Editing an antibody Fv against a kinesin light chain

The starting design is an antibody Fv that sits across helices and an adjoining loop of a kinesin light chain from Bdelloidea. All structures and binding effects described here are computed predictions, not measurements.

Target: MGDDSKALEFYQKALKIDEISQPSTHPDLATSYNNIGDVYNSMGDYSKALEFHQKALKIRENALPPNHHDFAQSYNNIGMVYSGKGDYSKALSFLEKALVIFQKSLAPNHLHIKMVTNSIDDVKKKM

Starting design: VH: QVQLQESGPELVKPGASVKISCKASGYDFTESDISWVKQSNGKSLEWIGIIKLITGKTNYNQKFKGKATLTVDQASSTAYMQLNSLTSEDSAVYYCVRKDILDGFQLYWGQGTTLTVSS VL: DIVLTQSPSSIYASLGERVTLTCKASQDINYQLNWFQQKPGKSPKTLIYRAESLADGVPSRFSGGGSGQDYSLTISSLEFEDIGIYYCLQDYNDRWTFGGGTRLEIK

Folding the sequences together gives this model.
Amino acid sequence: MGDDSKALEFYQKALKIDEISQPSTHPDLATSYNNIGDVYNSMGDYSKALEFHQKALKIRENALPPNHHDFAQSYNNIGMVYSGKGDYSKALSFLEKALVIFQKSLAPNHLHIKMVTNSIDDVKKKM
Amino acid sequence: QVQLQESGPELVKPGASVKISCKASGYDFTESDISWVKQSNGKSLEWIGIIKLITGKTNYNQKFKGKATLTVDQASSTAYMQLNSLTSEDSAVYYCVRKDILDGFQLYWGQGTTLTVSS
Amino acid sequence: DIVLTQSPSSIYASLGERVTLTCKASQDINYQLNWFQQKPGKSPKTLIYRAESLADGVPSRFSGGGSGQDYSLTISSLEFEDIGIYYCLQDYNDRWTFGGGTRLEIK
């Protein structure tokens, strides 16, 4: 809890600087929103987590081609939010979506594919 | 699969107001945004505005500011569009359109609400 | 507002024929181009979203492509059920606009 509060304060300060100095489609702004979403997820505030992941996705929609690997990062993190909420059916759906995108752009033994596959297996066990 | 249920047809007098509903079912309501679209004479399409279901924030087509008001009731998973000061030119079919923000940005159309404004 | 110029305005084609529609945007819309079909008296049905993604339940004979300002919809082999009006729709930056439509009829 204390580490989460300090992390949130840090990312909110970075976000404020990025919002002032960056165009609304800048990749750093999407990264900032994604990081804030992740902190809210670890704090158990799933509604705020999803709000900030939506903000990141809207920037990525404006800036990136459809199969860009940053969408897979977003979907992976959204899957983890639904896992935290206990909605394992939705969690699985998003994690599998992330896996498909990573498989299109990454080698089969890539760390991201292994991590997503492990997360999928973990969610399936909880179902 | 994805289902948007709009309220039924409306017959109203000039000068009245109407509130059209768009109810989502089968998933987390706040995953999406809702746009509203007017179709006149079975052909002419106009975007009215969009509401972000997770925050309630709206963005309107300038032509429809003052005419349309978009709201959401999260408890009932229902989006609303109120149209004010109705005239015969507001007679049209109105669609709600779901944009799935979290899951790939796919668009899903409601079945449409026919509005007839007659004296 | 972003203007979408859709062409042709109508197509009269044979069963089994390959058909291509185009949609040109007045600015770069970064793949935020959707195609939908509307039959008379019916609600619209999304065919393609994000320029190239096939919507749920849509036959694989439909495909989309393009980038920047220039987008297309292709029907690889025309079926009788494909009769209707086809529209492009851009949803860039939460301000939507529509193409004028293409009416598709079969000989």

Numbering is sequential along each chain. Binder residues carry VH or VL, and unprefixed residues belong to the target. VH L102 rests against Q54, I78 and F94, while the VL loops gather around E61 through P66. In between, VH D33 and VL D94 form salt bridges with K58.

The first design is VH I54L + VL Q32R. The original isoleucine lies against L50, E51 and Q54, and the glutamine hydrogen-bonds to N62 and the E61 backbone. The design ranks far worse than its parent, the starting Fv. No reliable pose emerges, so contacts cannot explain the loss.

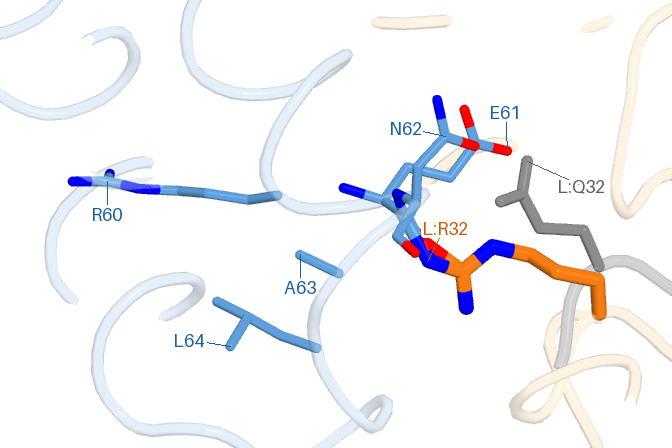
VL Q32R near E61 and N62, with the old side chain gray, the new one orange and target residues blue. In every panel, a dashed line is a polar contact in that particular model; the text counts only contacts that most of the models share.

In VH D33K + VH I101L, the edits replace an aspartate paired with K58 and an isoleucine touching Q54 and K58. The modelled interface deteriorates sharply. The leucine keeps only Q54, and the lysine puts positive charge beside K58. Repulsion is a likely cause, though neither edit is tested alone.

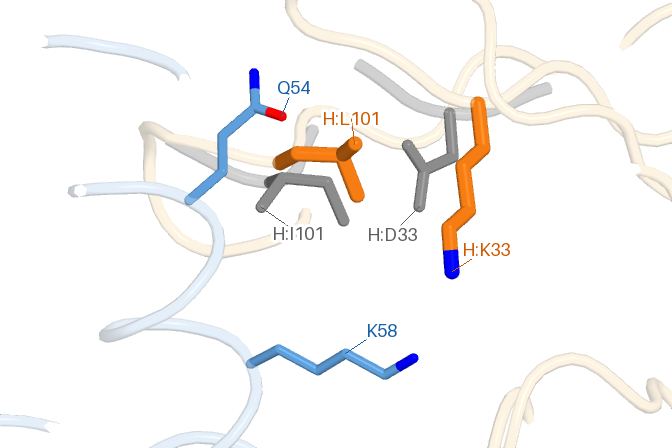
VH D33K and VH I101L beside Q54 and K58.

Next, VH L102Y + VH F105Y changes the leucine against Q54, I78 and F94 and the phenylalanine against L57, E61 and F71. The pair is predicted to impair binding severely. The binder's placement is too uncertain to show why.

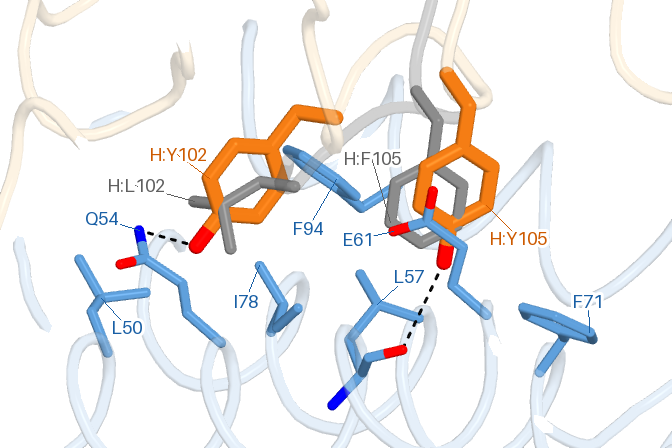
VH L102Y and VH F105Y among L57, F71, I78 and F94.

VH I54L + VH F105Y alters the isoleucine by L50, E51 and Q54 along with that same phenylalanine. The modelled interaction gets much weaker. The pose shifts: the leucine leaves E51 and reaches I78 and Y82, the tyrosine lacks the L57 contact, and VH E31 loses its bonds to Y82 and K90. The new packing may not repay those polar losses.

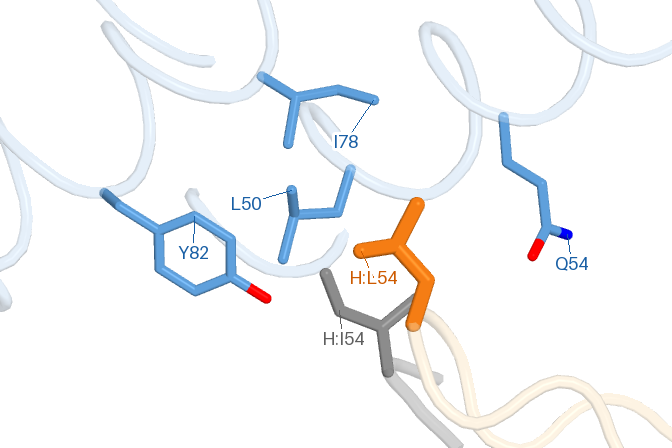
VH I54L near L50, Q54, I78 and Y82, with the old binder overlaid on the new pose.

VH L102Y + VL Q32R replaces the leucine at I78 and F94 and the glutamine at E61 and N62. This design ranks far below the parent, with no dependable structure to interpret.

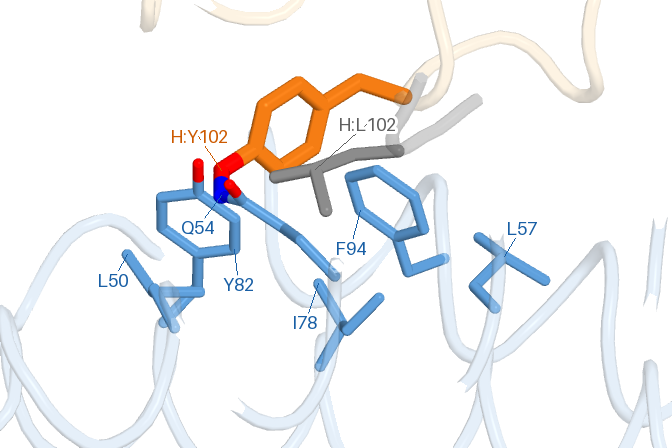
VH L102Y near Q54, I78 and F94.

In VH Y27Q + VH L102S, the outgoing tyrosine only grazes K90, whereas the leucine engages Q54, I78 and F94. The modelled interaction weakens. The glutamine finds no lasting contact, the serine retains only F94, and VH D33 loses its bridge to K58. A small polar side chain probably covers this largely hydrophobic patch poorly.

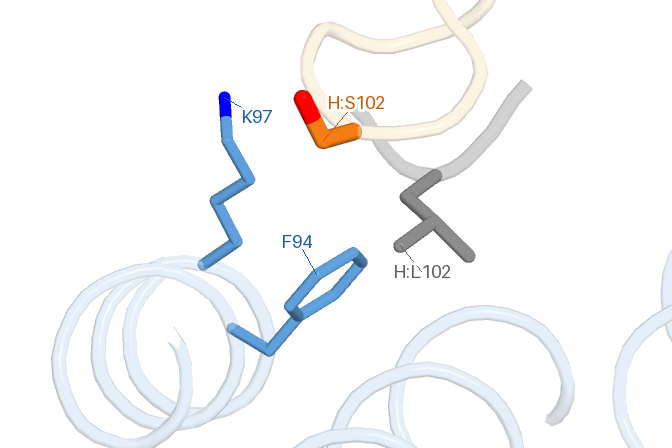
VH L102S near F94 and K97, with the old binder overlaid on the new pose.

VH L102Y + VL Q32R + VL N93L revisits the leucine at F94 and the glutamine at E61, and also replaces an asparagine hydrogen-bonded to N62. The design ranks far worse. The tyrosine meets L57, I78 and F94, the arginine pairs with E61, and the new leucine touches N62. The cost may lie elsewhere: VL D94 approaches the like-charged E61, VH E31 loses its bond to Y82, and VH F105 leaves F71.

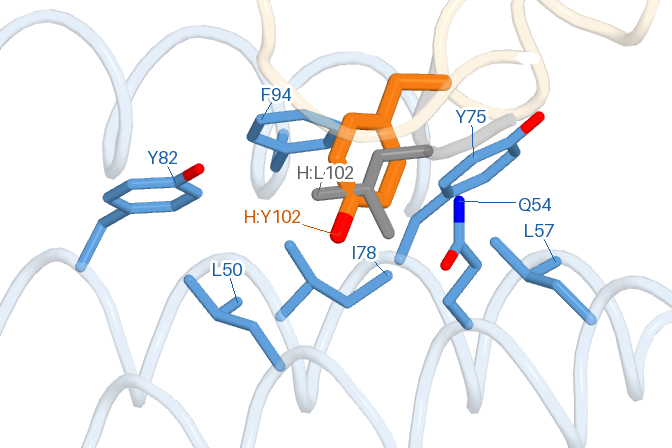
VH L102Y among L57, Y75, I78 and F94.

VH I54V + VH K99L shortens the isoleucine on L50, E51 and Q54 and replaces a lysine that pairs with E61 while lying near K58. The modelled interface deteriorates greatly, and no trustworthy pose is found. Leucine cannot supply a charge for E61, which may matter, but there are no contacts to confirm it.

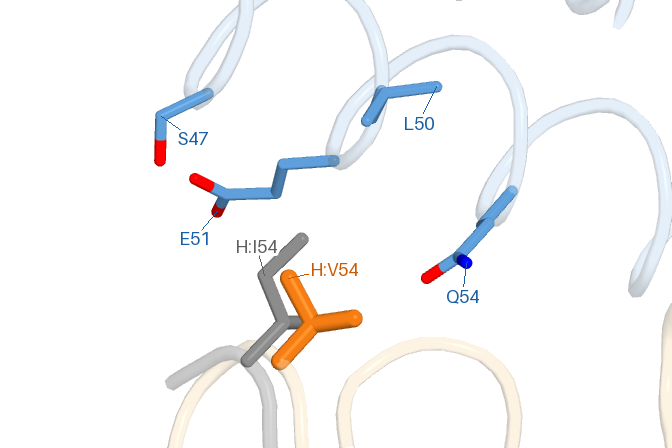
VH I54V near L50, E51 and Q54.

VH K52D + VH I54L edits a lysine close to the positive K58 and the isoleucine on L50, E51 and Q54. The modelled interface improves, and this design becomes the parent. The aspartate forms a salt bridge with K58, although VL D94 loses its own, and the leucine keeps only E51. Turning repulsion into attraction is a plausible reason, but the edits are not separated.

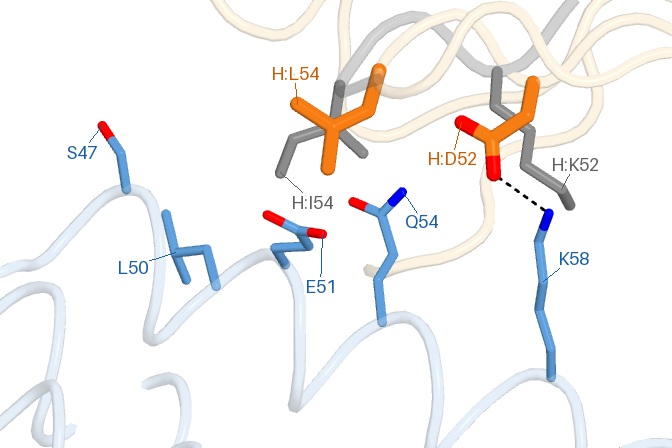
VH K52D and VH I54L near E51, Q54 and K58.

VL Y92S + VL N93P changes a tyrosine resting on N62 and an asparagine hydrogen-bonded to it through both side chain and backbone. The design ranks worse than the new parent. The serine makes no persistent contact, and the proline touches N62 without either bond. Proline has neither a backbone NH nor a polar side chain, so the pair probably loosens the hold on N62.

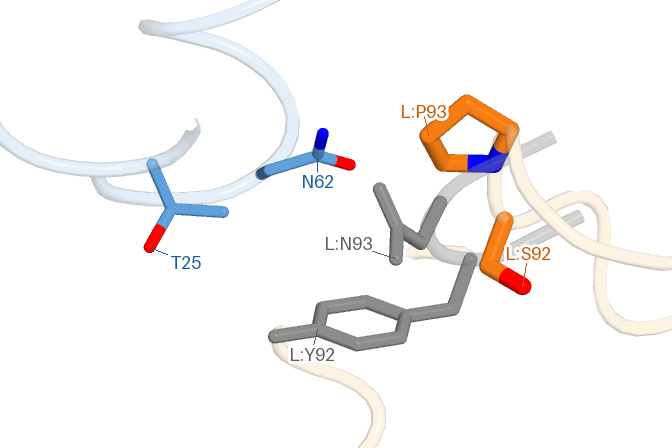
VL Y92S and VL N93P near T25 and N62.

In VL Q32R + VL D91N, the old glutamine bonds to N62 and the E61 backbone, and the old aspartate sits near the negative E61. The modelled interaction becomes much weaker. Yet the arginine forms a salt bridge with E61, and the asparagine, hardly touching E61, removes a like charge. VL N30 loses contacts with E61 and N62, and VH L102 leaves I78, but these changes do not clearly explain so large a drop.

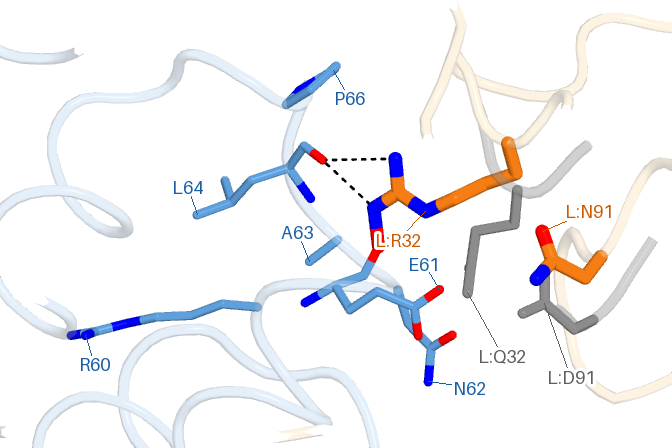
VL Q32R and VL D91N near E61, N62 and L64.

VH K99R + VL Q32R + VL N93L replaces the lysine paired with E61, the glutamine at E61 and N62, and the asparagine bonded to N62. The combination is predicted to improve binding, and all three edits pass into the parent. VH R99 lies near K58 and lacks the E61 bridge, but VL R32 and VL R50 now both pair with E61. VL L93 leans on T25 and N62 and keeps the backbone bond. This rearrangement of charges may explain the gain. VL Q32R also appears in designs that rank far worse, so any benefit seems to depend on its surroundings.

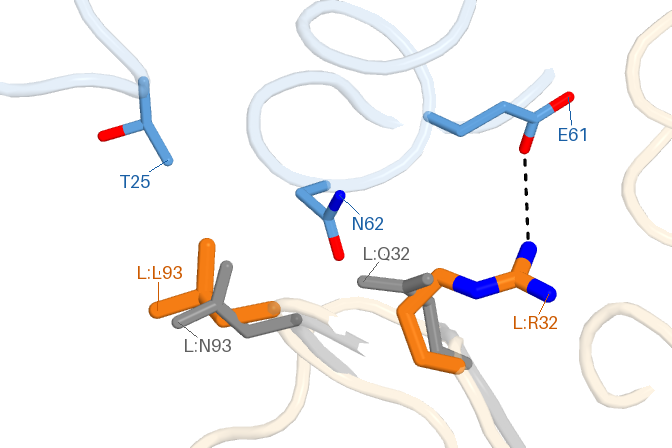
VL Q32R and VL N93L near T25, E61 and N62.

VH F105S + VL N30K changes the phenylalanine now against K58 and E61 and an asparagine that hydrogen-bonds to the backbone of E61, N62 and L64. The design ranks far worse. The serine trades the ring's packing for a hydrogen bond to E61, and the lysine merely touches N62. Losing either the aromatic surface or the backbone bonds could be responsible.

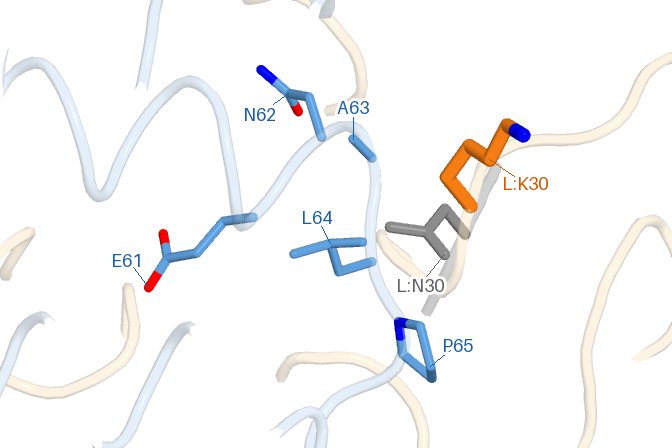
VL N30K beside E61, N62 and L64.

VH L53I + VH L102Y edits one leucine with no regular target contact and another that now touches Q54 and F94. The modelled interaction gets stronger, and both edits are kept. The isoleucine likewise makes no lasting contact. The tyrosine spans Q54, L57, I78 and F94, with a hydrogen bond to Q54 and backbone hydrogen bonds to Y75 and K97, although VH D103 loses its bridge to K97. Fuller coverage of the patch is the likely gain, though the edit is not isolated. Earlier designs with this tyrosine rank far worse, which suggests that it needs a compatible arrangement elsewhere.

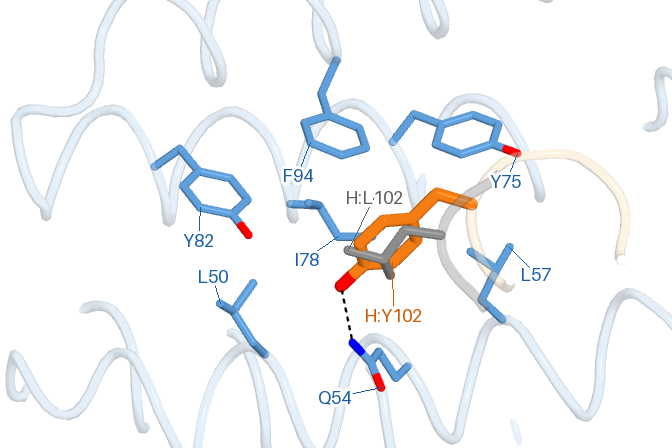
VH L102Y among Q54, L57, Y75, I78 and F94.

This last design is the best overall and ranks far better than the start, with a confidently predicted interface. It carries VH K52D + VH L53I + VH I54L + VH K99R + VH L102Y + VL Q32R + VL N93L.

Final design: VH: QVQLQESGPELVKPGASVKISCKASGYDFTESDISWVKQSNGKSLEWIGIIDILTGKTNYNQKFKGKATLTVDQASSTAYMQLNSLTSEDSAVYYCVRRDIYDGFQLYWGQGTTLTVSS VL: DIVLTQSPSSIYASLGERVTLTCKASQDINYRLNWFQQKPGKSPKTLIYRAESLADGVPSRFSGGGSGQDYSLTISSLEFEDIGIYYCLQDYLDRWTFGGGTRLEIK

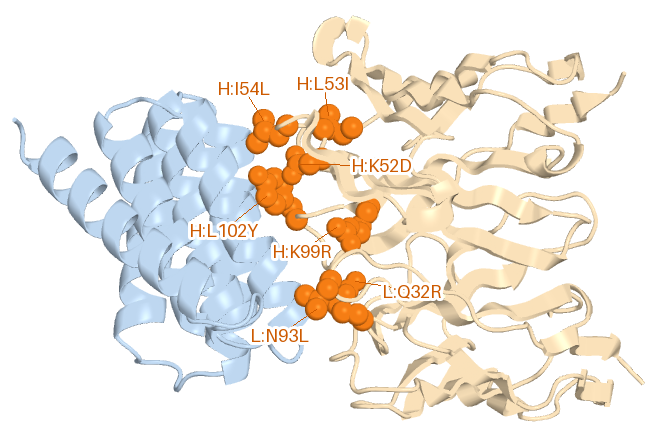
The whole final complex, with the target pale blue, the binder pale orange and side chains that differ from the start as orange spheres.

For this target, the predictions favor acidic side chains at VH 33 and VH 52 facing K58, and arginines at VL 32 and VL 50 facing E61. They favor a large hydrophobic or aromatic residue at VH 102 over I78 and F94, and phenylalanine at VH 105. At the edges, they favor keeping VH E31 on Y82 and K90, VL N30 on the target backbone, and both VL Y92 and the backbone bond from VL 93 on N62.

Judging from combined edits, the predictions disfavor lysine at VH 33 or VL 30, serine in place of the large packing residues, tyrosine at VH 105 and proline at VL 93. Context matters too: VH L102Y + VL Q32R + VL N93L ranks far worse on the starting design, yet all three belong to the best one, where the charges around K58 and E61 are arranged differently.